Side-chain swaps in a minibinder against a hydrogen peroxide-inducible protein activator

The target was the hydrogen peroxide-inducible protein activator from Lactobacillaceae, possibly a single domain of it.

Target sequence: MNLKQLQYFLAVAEEGQMTAAAKRLHVAQPPLSYQIKQLELELGVTLFNRLPQGVTVTEAGKLLVGYAQQLTQLSATAENKVRALAHGVTGTINLGTVSSSAGVMPNTALLKWLGQHPDVQLAITEGNTYELLDDLHKRLLDVAVLRTRSTRNI

Starting binder sequence: SFEERHRELRASLVAALIAEYGYKPGAPPIYIVLAKPLSEEDVEALRARAEERGLAFVPRVEPGELPRNPVAPASEEAELLQ

Co-folded model of the target and the binder:
Amino acid sequence: MNLKQLQYFLAVAEEGQMTAAAKRLHVAQPPLSYQIKQLELELGVTLFNRLPQGVTVTEAGKLLVGYAQQLTQLSATAENKVRALAHGVTGTINLGTVSSSAGVMPNTALLKWLGQHPDVQLAITEGNTYELLDDLHKRLLDVAVLRTRSTRNI
Amino acid sequence: SFEERHRELRASLVAALIAEYGYKPGAPPIYIVLAKPLSEEDVEALRARAEERGLAFVPRVEPGELPRNPVAPASEEAELLQ
């Protein structure tokens, strides 16, 4: 039993039809049907009642739905945590900004950007220019928005 | 790759910040500063956009490249609140 089989199983259980599940998964129906049959053979039970108009879940299938949902969710969670640990690339961007007394947040373009990237966390830290530059140097921030009185010194 | 995706996200965020903080008459200059480099192509595009909006874009933090005030102001917040 593997996660691909469980993902296929859940899609069929939710759609009630092999053709609809195959369409949702972007696969052909014969490979989908084959994986369901292999899963049933491995478990030694029937998971679906096959009907002319589609499929329904057996009692054994109903039991598997709950576990398949938990296993696939745990797999997705683990994958997301490993990716975040390895790179932090899609999980978090650390933004430093000058004090809120500068009227920084929330803003229209930044809120639009957040809506376009729902899988990204934008962690915002306020600080003075010296604190933010130090944090940038230490790689505690990825990006900073600063303000200074003297452009000649930058 | 994960590093490529993060670099793309940083570039996209900087573009949004340029749009957010664009030039406003009478306001102090705003600097957008990165800890890690972007691609040369992204830096060129973002610098051009920042210049159009009167923003300073610093694509990489290096030791000694950013200003140090040897006589510190009373606070950075006081300076930023002008």

All structures and binding outcomes below were predicted by computation, and none was measured experimentally.

1. The mutant carrying H6Q and G22E was computed to be favorable and became the incumbent. In the binder's first helix, His6 had rested against target Asp142, whereas Gln6 used its flexible amide to hydrogen-bond to the backbone of target Thr92. Binder Arg5 also gained a hydrogen bond to target Thr90. Loop position 22 made no lasting contact as either residue, although neither swap was tested alone.

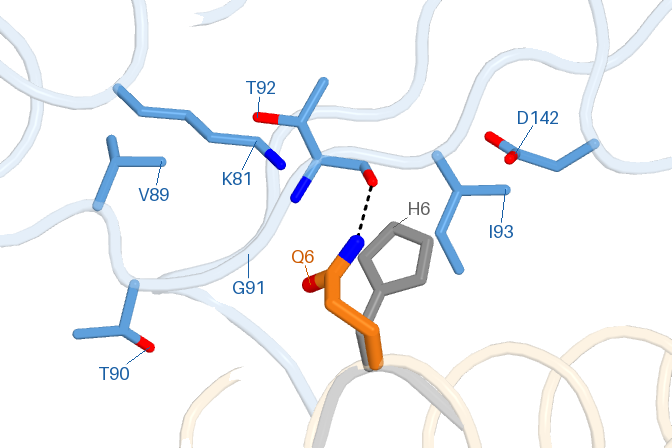
H6Q near target Thr90, Thr92 and Asp142, with the old side chain in gray, the new one in orange and target residues in blue. Only one of the repeated predictions is pictured each time, with dashes for its possible hydrogen bonds; some don't hold up in repeat predictions, and the text doesn't count them.

2. Together, L13I, V14N and P67A were computed to be strongly unfavorable. In the incumbent's helix, Leu13 had packed against target Ile93 and Trp113, and Val14 against Val143, while loop residue Pro67 only grazed target Thr151. The mutant could not be placed with confidence, leaving its contacts unknown. A reshaped side chain and a polar amide may have suited this hydrophobic surface poorly.

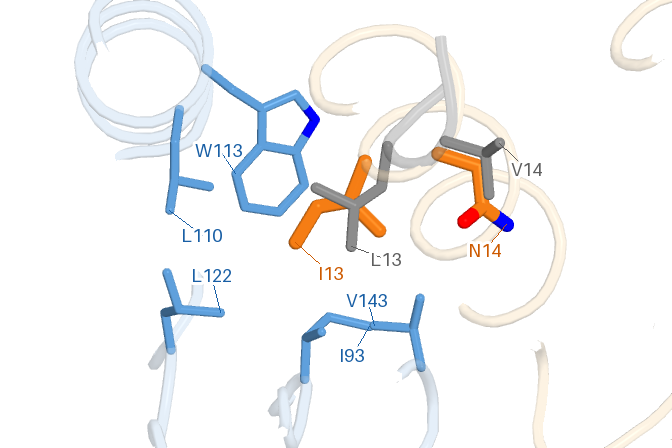
L13I and V14N with target Ile93, Trp113 and Val143.

3. The loop swaps A35V and P63I were computed to be strongly unfavorable. Val35 kept the backbone hydrogen bond to target Asp142 and the contact with Leu136, but its packing moved from Asp142 to Arg139. Ile63 also met Arg139, where proline had only brushed target His137. Binder Val61 lost target Leu136 and His137, suggesting that the added bulk displaced a neighboring contact.

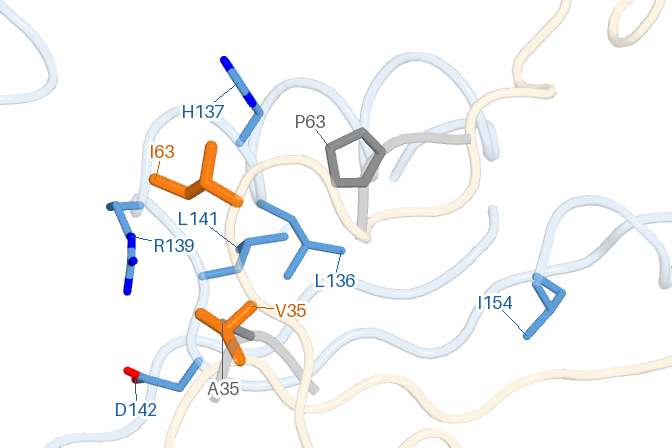
A35V and P63I with target Leu136, His137, Arg139 and Asp142.

4. A strongly unfavorable result was computed for F2R, Y31F and L34F. At the start of the helix, Arg2 gave up phenylalanine's packing against target Lys81, perhaps through charge repulsion. In the binder's first strand, Phe31 kept its backbone bond to target Leu146 but no longer packed against it, and Phe34 still met Val143. The binder shifted, losing the hydrogen bonds made by its Arg5 and Gln6.

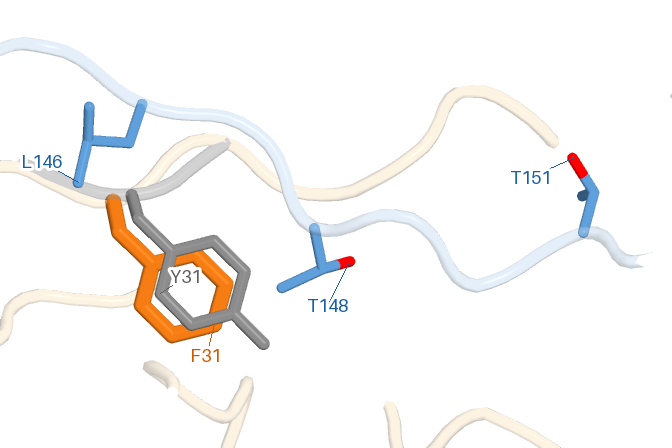
Y31F with target Leu146 and Thr148.

5. The combination of Y31V, A35G and P63I was computed to be unfavorable. Val31 and Gly35 preserved their backbone bonds, but the smaller residues stopped packing against target Leu146 and against Leu136 and Asp142, respectively. Ile63 made only glancing contact. The repositioned binder gained salt bridges to target Lys81 and Asp142, which apparently did not compensate for lost hydrophobic packing, including that on Ile93 and Val145.

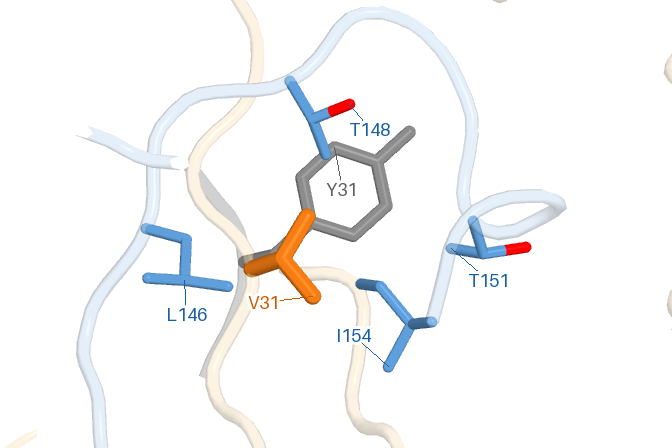
Y31V with target Leu146 and Thr148.

6. With L17T, K36R and E65Q, the mutant was computed to be strongly unfavorable. Helix residue Leu17 had packed against target Leu95 and Val145, which the shorter, polar threonine scarcely reached. In the loops, Arg36 formed a salt bridge with target Asp142 but lay near the like charge of Arg139, and Gln65 lost glutamate's contact with target Thr151. The binder shifted, and any of these changes could have contributed.

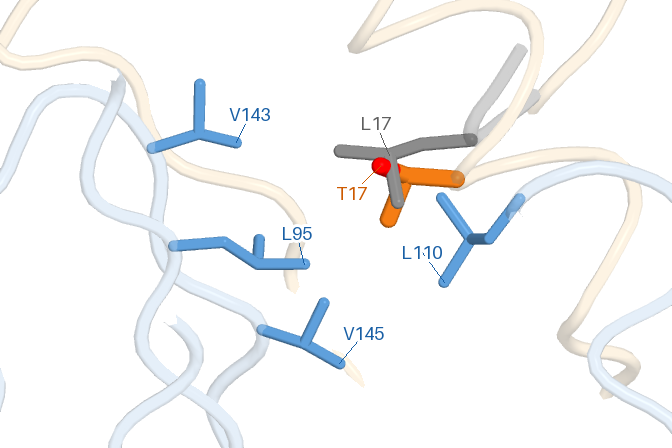
L17T with target Leu95, Leu110 and Val145.

7. Pairing R5Y with V33T was computed to be unfavorable. On the helix, uncharged Tyr5 lost arginine's hydrogen bond to target Thr90 and its salt bridge with Asp119. On the strand, Thr33 retained valine's backbone bond to target Ala144 and its packing against Leu136 and Leu146 as the binder shifted. However, placing a hydroxyl between leucines may have carried a desolvation cost.

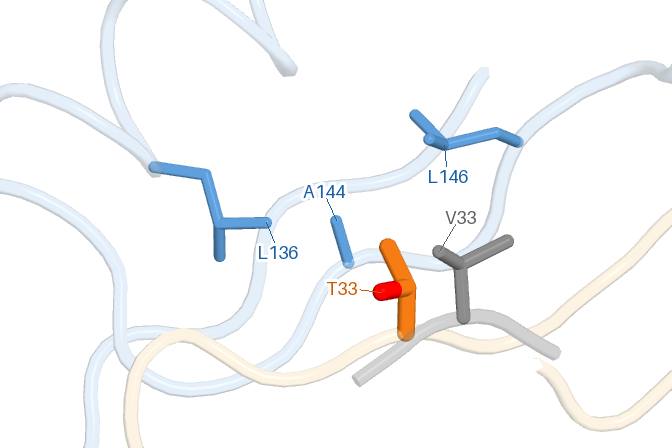
V33T with target Leu136, Ala144 and Leu146.

8. The swaps Y23F and K24E were computed to be roughly neutral, and the incumbent was retained. Neither loop position had held a stable target contact, and Phe23 still had none. Reversing the charge at position 24 created a salt bridge with target Arg147. Binder Gln6 and Leu9 meanwhile lost target Thr92 and Ile93, possibly offsetting that gain.

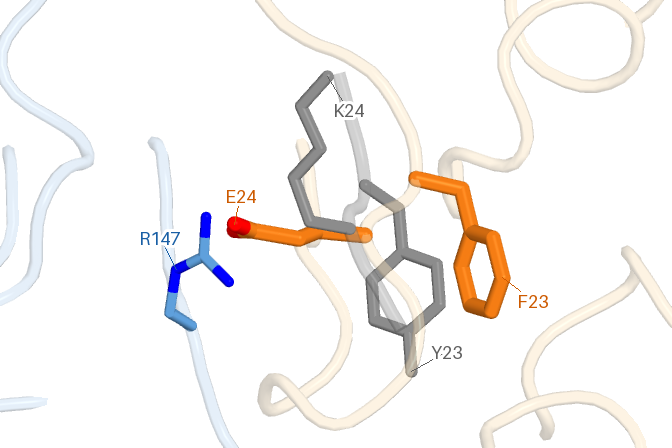
K24E and Y23F with target Arg147.

9. Little change was computed for the loop swaps P28D and E62P, which were not adopted. Asp28 kept proline's packing against target Arg147 and Thr148, and its carboxylate added a salt bridge with Arg149. Pro62 preserved the backbone hydrogen bond to target His137. Binder Gln6 again lost its hydrogen bond, and the new charge pair brought no net benefit.

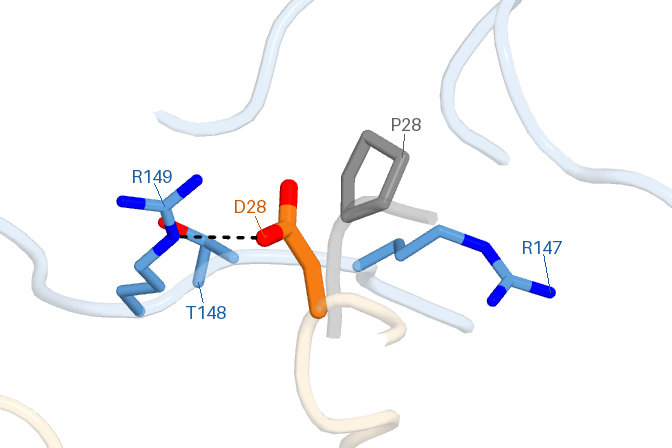
P28D with target Arg147, Thr148 and Arg149.

10. The A19E and P63F mutant was computed to be essentially neutral and was set aside. Like the alanine before it, helix residue Glu19 hardly touched target Ala109. In the loop, the Phe63 ring packed against target His137 more fully than proline had, while binder Gln6 lost its bond to target Thr92. Both swapped positions appeared peripheral.

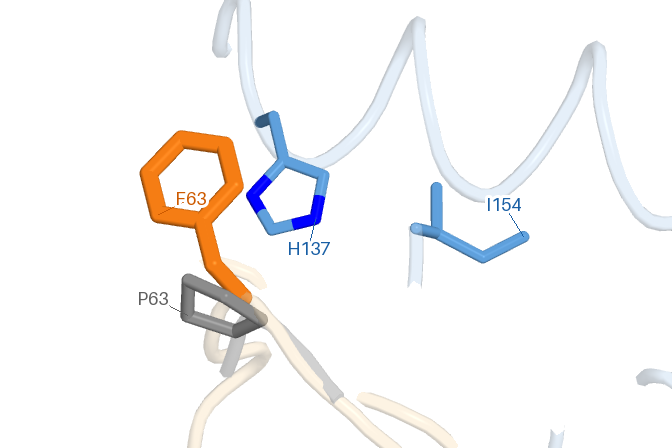
P63F with target His137 and Ile154.

11. Combining Y21L with K24E was computed to be favorable, and this mutant became the incumbent. Just beyond the helix, Tyr21 had packed only against target Val145, whereas Leu21 also reached Val104 and Pro106 in a shifted pose. Glu24 had no stable contact this time. Its presence in the neutral mutant 8 suggested, without proving, that leucine's fit to this nonpolar patch mattered more.

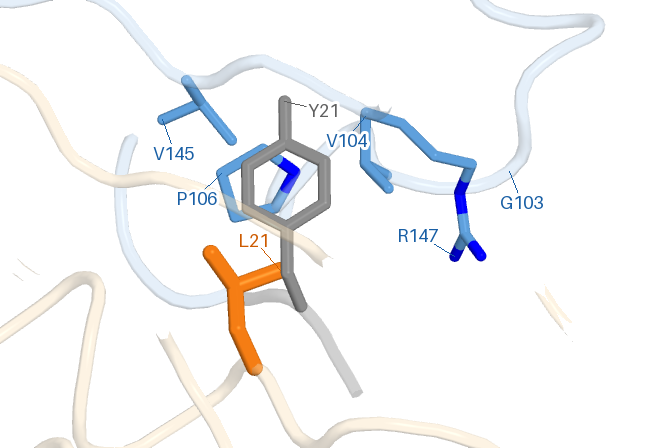
Y21L with target Val104, Pro106 and Val145.

12. The pair V33Q and V61L was computed to be strongly unfavorable. Strand residue Gln33 kept its backbone bond to target Ala144 but lost Leu136. Loop residue Leu61 lost valine's packing against target Leu136 and His137 and its backbone bond to Arg139, and the binder moved. As with threonine earlier, a polar residue at position 33 seemed ill suited to the target's leucines.

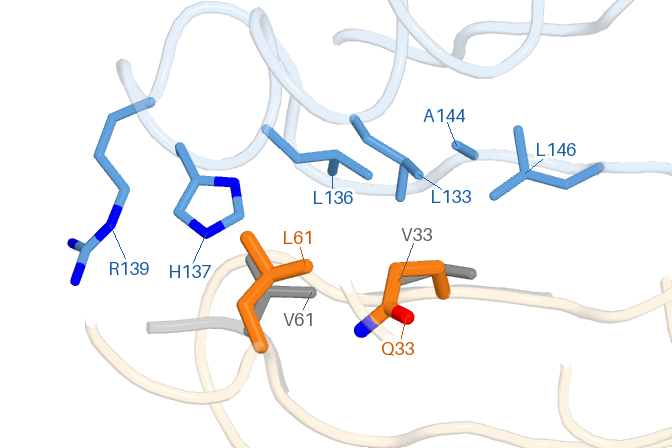
V33Q and V61L with target Leu136, His137, Arg139 and Leu146.

13. For V14Y with K36G, the computed effect was strongly unfavorable. Tyr14 still packed against target Val143 from the helix, but Gly36, having no side chain, lost lysine's contact with target Arg139. The binder shifted, and its Gln6, Leu9 and Arg10 lost contacts. The large ring may have pushed the helix aside, or glycine may have loosened the loop.

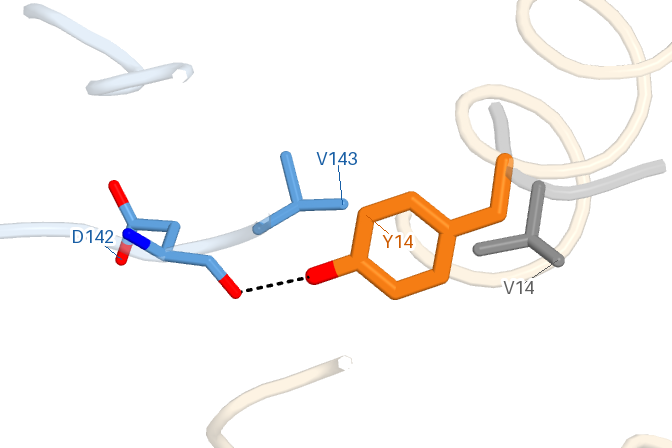
V14Y with target Asp142 and Val143.

14. The mutant bearing R10I, Y23F and P28D was computed to be favorable and replaced the incumbent. On the helix, Ile10 kept arginine's contact with target Asp142 and added hydrophobic packing against Ile93. Asp28 formed a salt bridge with target Arg149, while Phe23 only skimmed the target. In the shifted pose, binder Glu22 and Glu24 made backbone bonds to target Met105 and Gly103, and binder Glu20 paired with Lys112. Y23F and P28D had appeared in neutral mutants, but no swap was isolated.

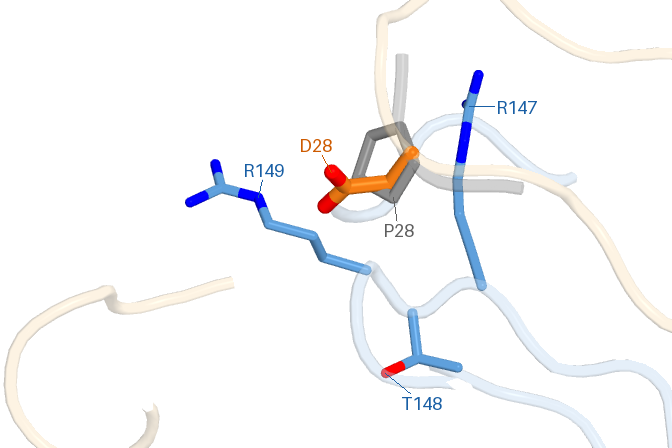
P28D beside target Arg147, Thr148 and Arg149.

15. The helix swaps R5Q and L13V were computed to be unfavorable. The shorter Gln5 lost arginine's hydrogen bonds to target Thr90. Val13 still touched target Ile93 and Trp113, but binder Ile10 lost Ile93. Like isoleucine earlier, a β-branched residue at position 13 may have fitted less well than leucine.

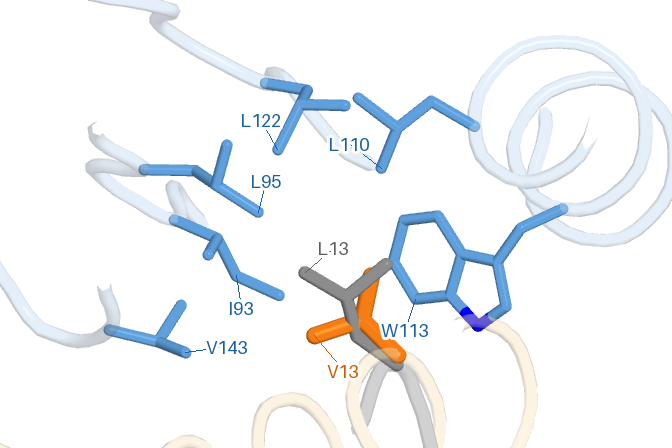
L13V with target Ile93, Trp113 and Leu122.

16. Introducing L17A, L21I and L34W was computed to be strongly unfavorable. The small Ala17 lost target Leu110, and Ile21 lost Val104 and Pro106, while the bulky Trp34 stayed on Val143. The binder shifted, losing the salt bridge of its Glu20 and the backbone bonds of its Glu22 and Glu24. The leucines near the helix end may have anchored the following loop.

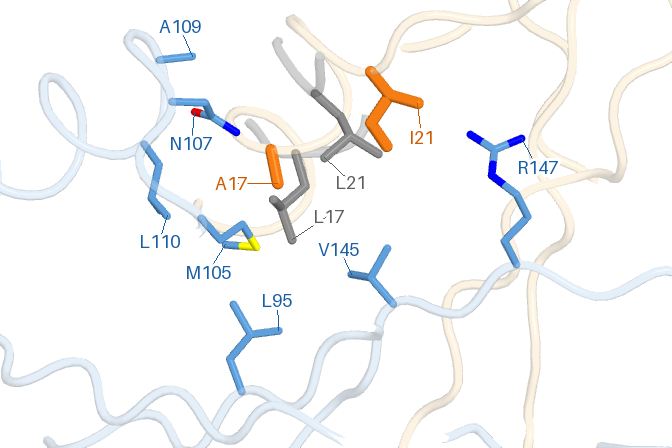
L21I and L17A with target Met105, Asn107, Leu110 and Val145.

17. A strongly unfavorable outcome was computed for the loop swaps E22Y and A35R. Tyr22 lost both packing and backbone bonding with target Met105, and binder Glu24 detached from Gly103. Arg35 gained a salt bridge with target Asp142 and a hydrogen bond to the Leu141 backbone, but left Leu136 and approached the positive Arg139. The added polar contacts apparently did not cover these costs.

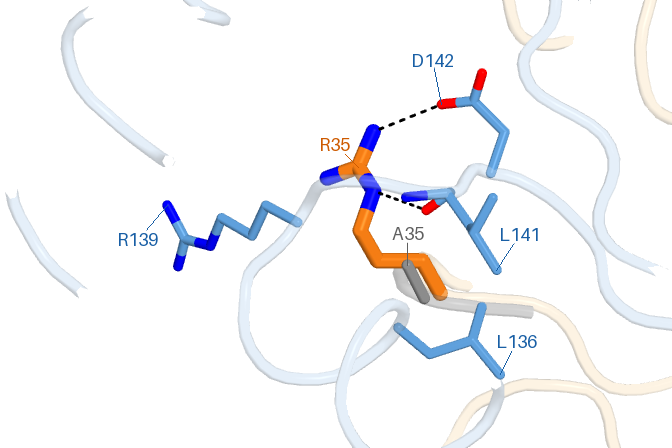
A35R with target Leu136, Arg139, Leu141 and Asp142.

18. Taken together, V14M, E24G and E62Y were computed to be strongly unfavorable. Met14 packed against target Val143 more closely than valine had. In the loops, however, Gly24 lost backbone bonds to target Gly103 and Arg147, and Tyr62 lost the one to His137. Side chains may have mattered here by shaping the backbone, with glycine allowing too much freedom.

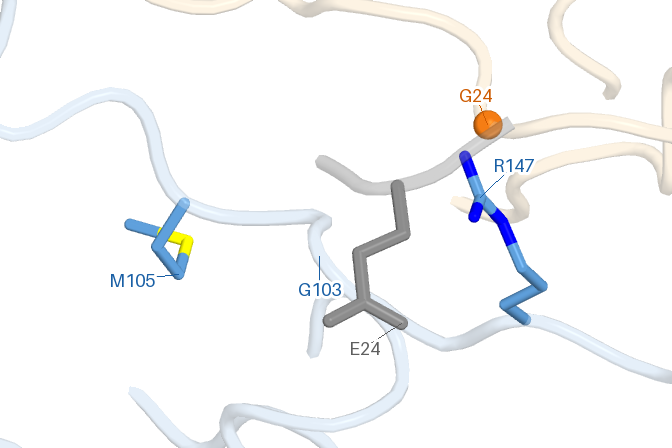
E24G with target Gly103, Met105 and Arg147.

19. The E20I and F23Q mutant was computed to be unfavorable. At the helix end, Ile20 packed against target Asn107, Ala109 and Leu110 but could not keep the salt bridge with Lys112. Loop residue Gln23, like phenylalanine, made only slight contact. Binder Leu9, Leu17 and Leu21 lost target Trp113, Leu110 and Pro106, respectively, so the new packing seemed to come at the expense of existing contacts.

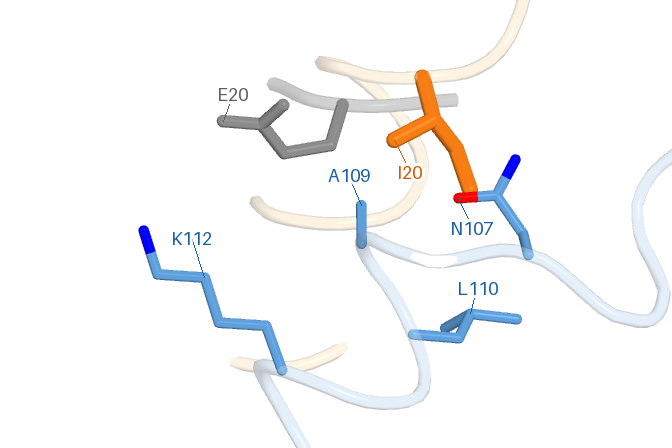
E20I with target Asn107, Ala109, Leu110 and Lys112.

Mutant 14 was the best design overall, carrying H6Q, R10I, Y21L, G22E, Y23F, K24E and P28D. It was computed to be far more favorable than the starting binder, with a confidently predicted interface.

Final binder sequence: SFEERQRELIASLVAALIAELEFEPGADPIYIVLAKPLSEEDVEALRARAEERGLAFVPRVEPGELPRNPVAPASEEAELLQ

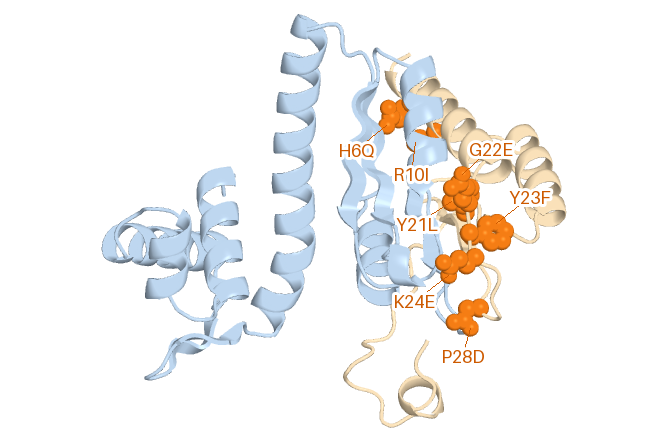
The final complex, with the target in pale blue, the binder in pale orange and side chains that differ from the start as orange spheres.

Although swaps were always tested in groups, the predictions favored a binder with aliphatic Ile10, Leu13, Leu17 and Leu21 against target Ile93, Trp113, Leu110, Val104 and Pro106. They also favored a strand and adjoining loop bonded to the backbone of target Leu146, Ala144 and Asp142, with aromatic Tyr31, compact nonpolar Val33 and small Ala35. Binder Val33, Ala35 and Val61 together covered target Leu136.

Around this core, the preferred binder had Arg5 and Gln6 hydrogen-bonding to target Thr90 and Thr92, acidic residues at positions 20 and 28 facing target Lys112 and Arg149, and Glu22 and Glu24 backbone-bonded to target Met105 and Gly103. The predictions argued against shortening or β-branching the binder's interface leucines, placing polar groups at position 33, changing the size of Ala35, putting arginine near target Arg139, or introducing glycine into contacting loops. New salt bridges did not rescue mutants that had given up hydrophobic packing.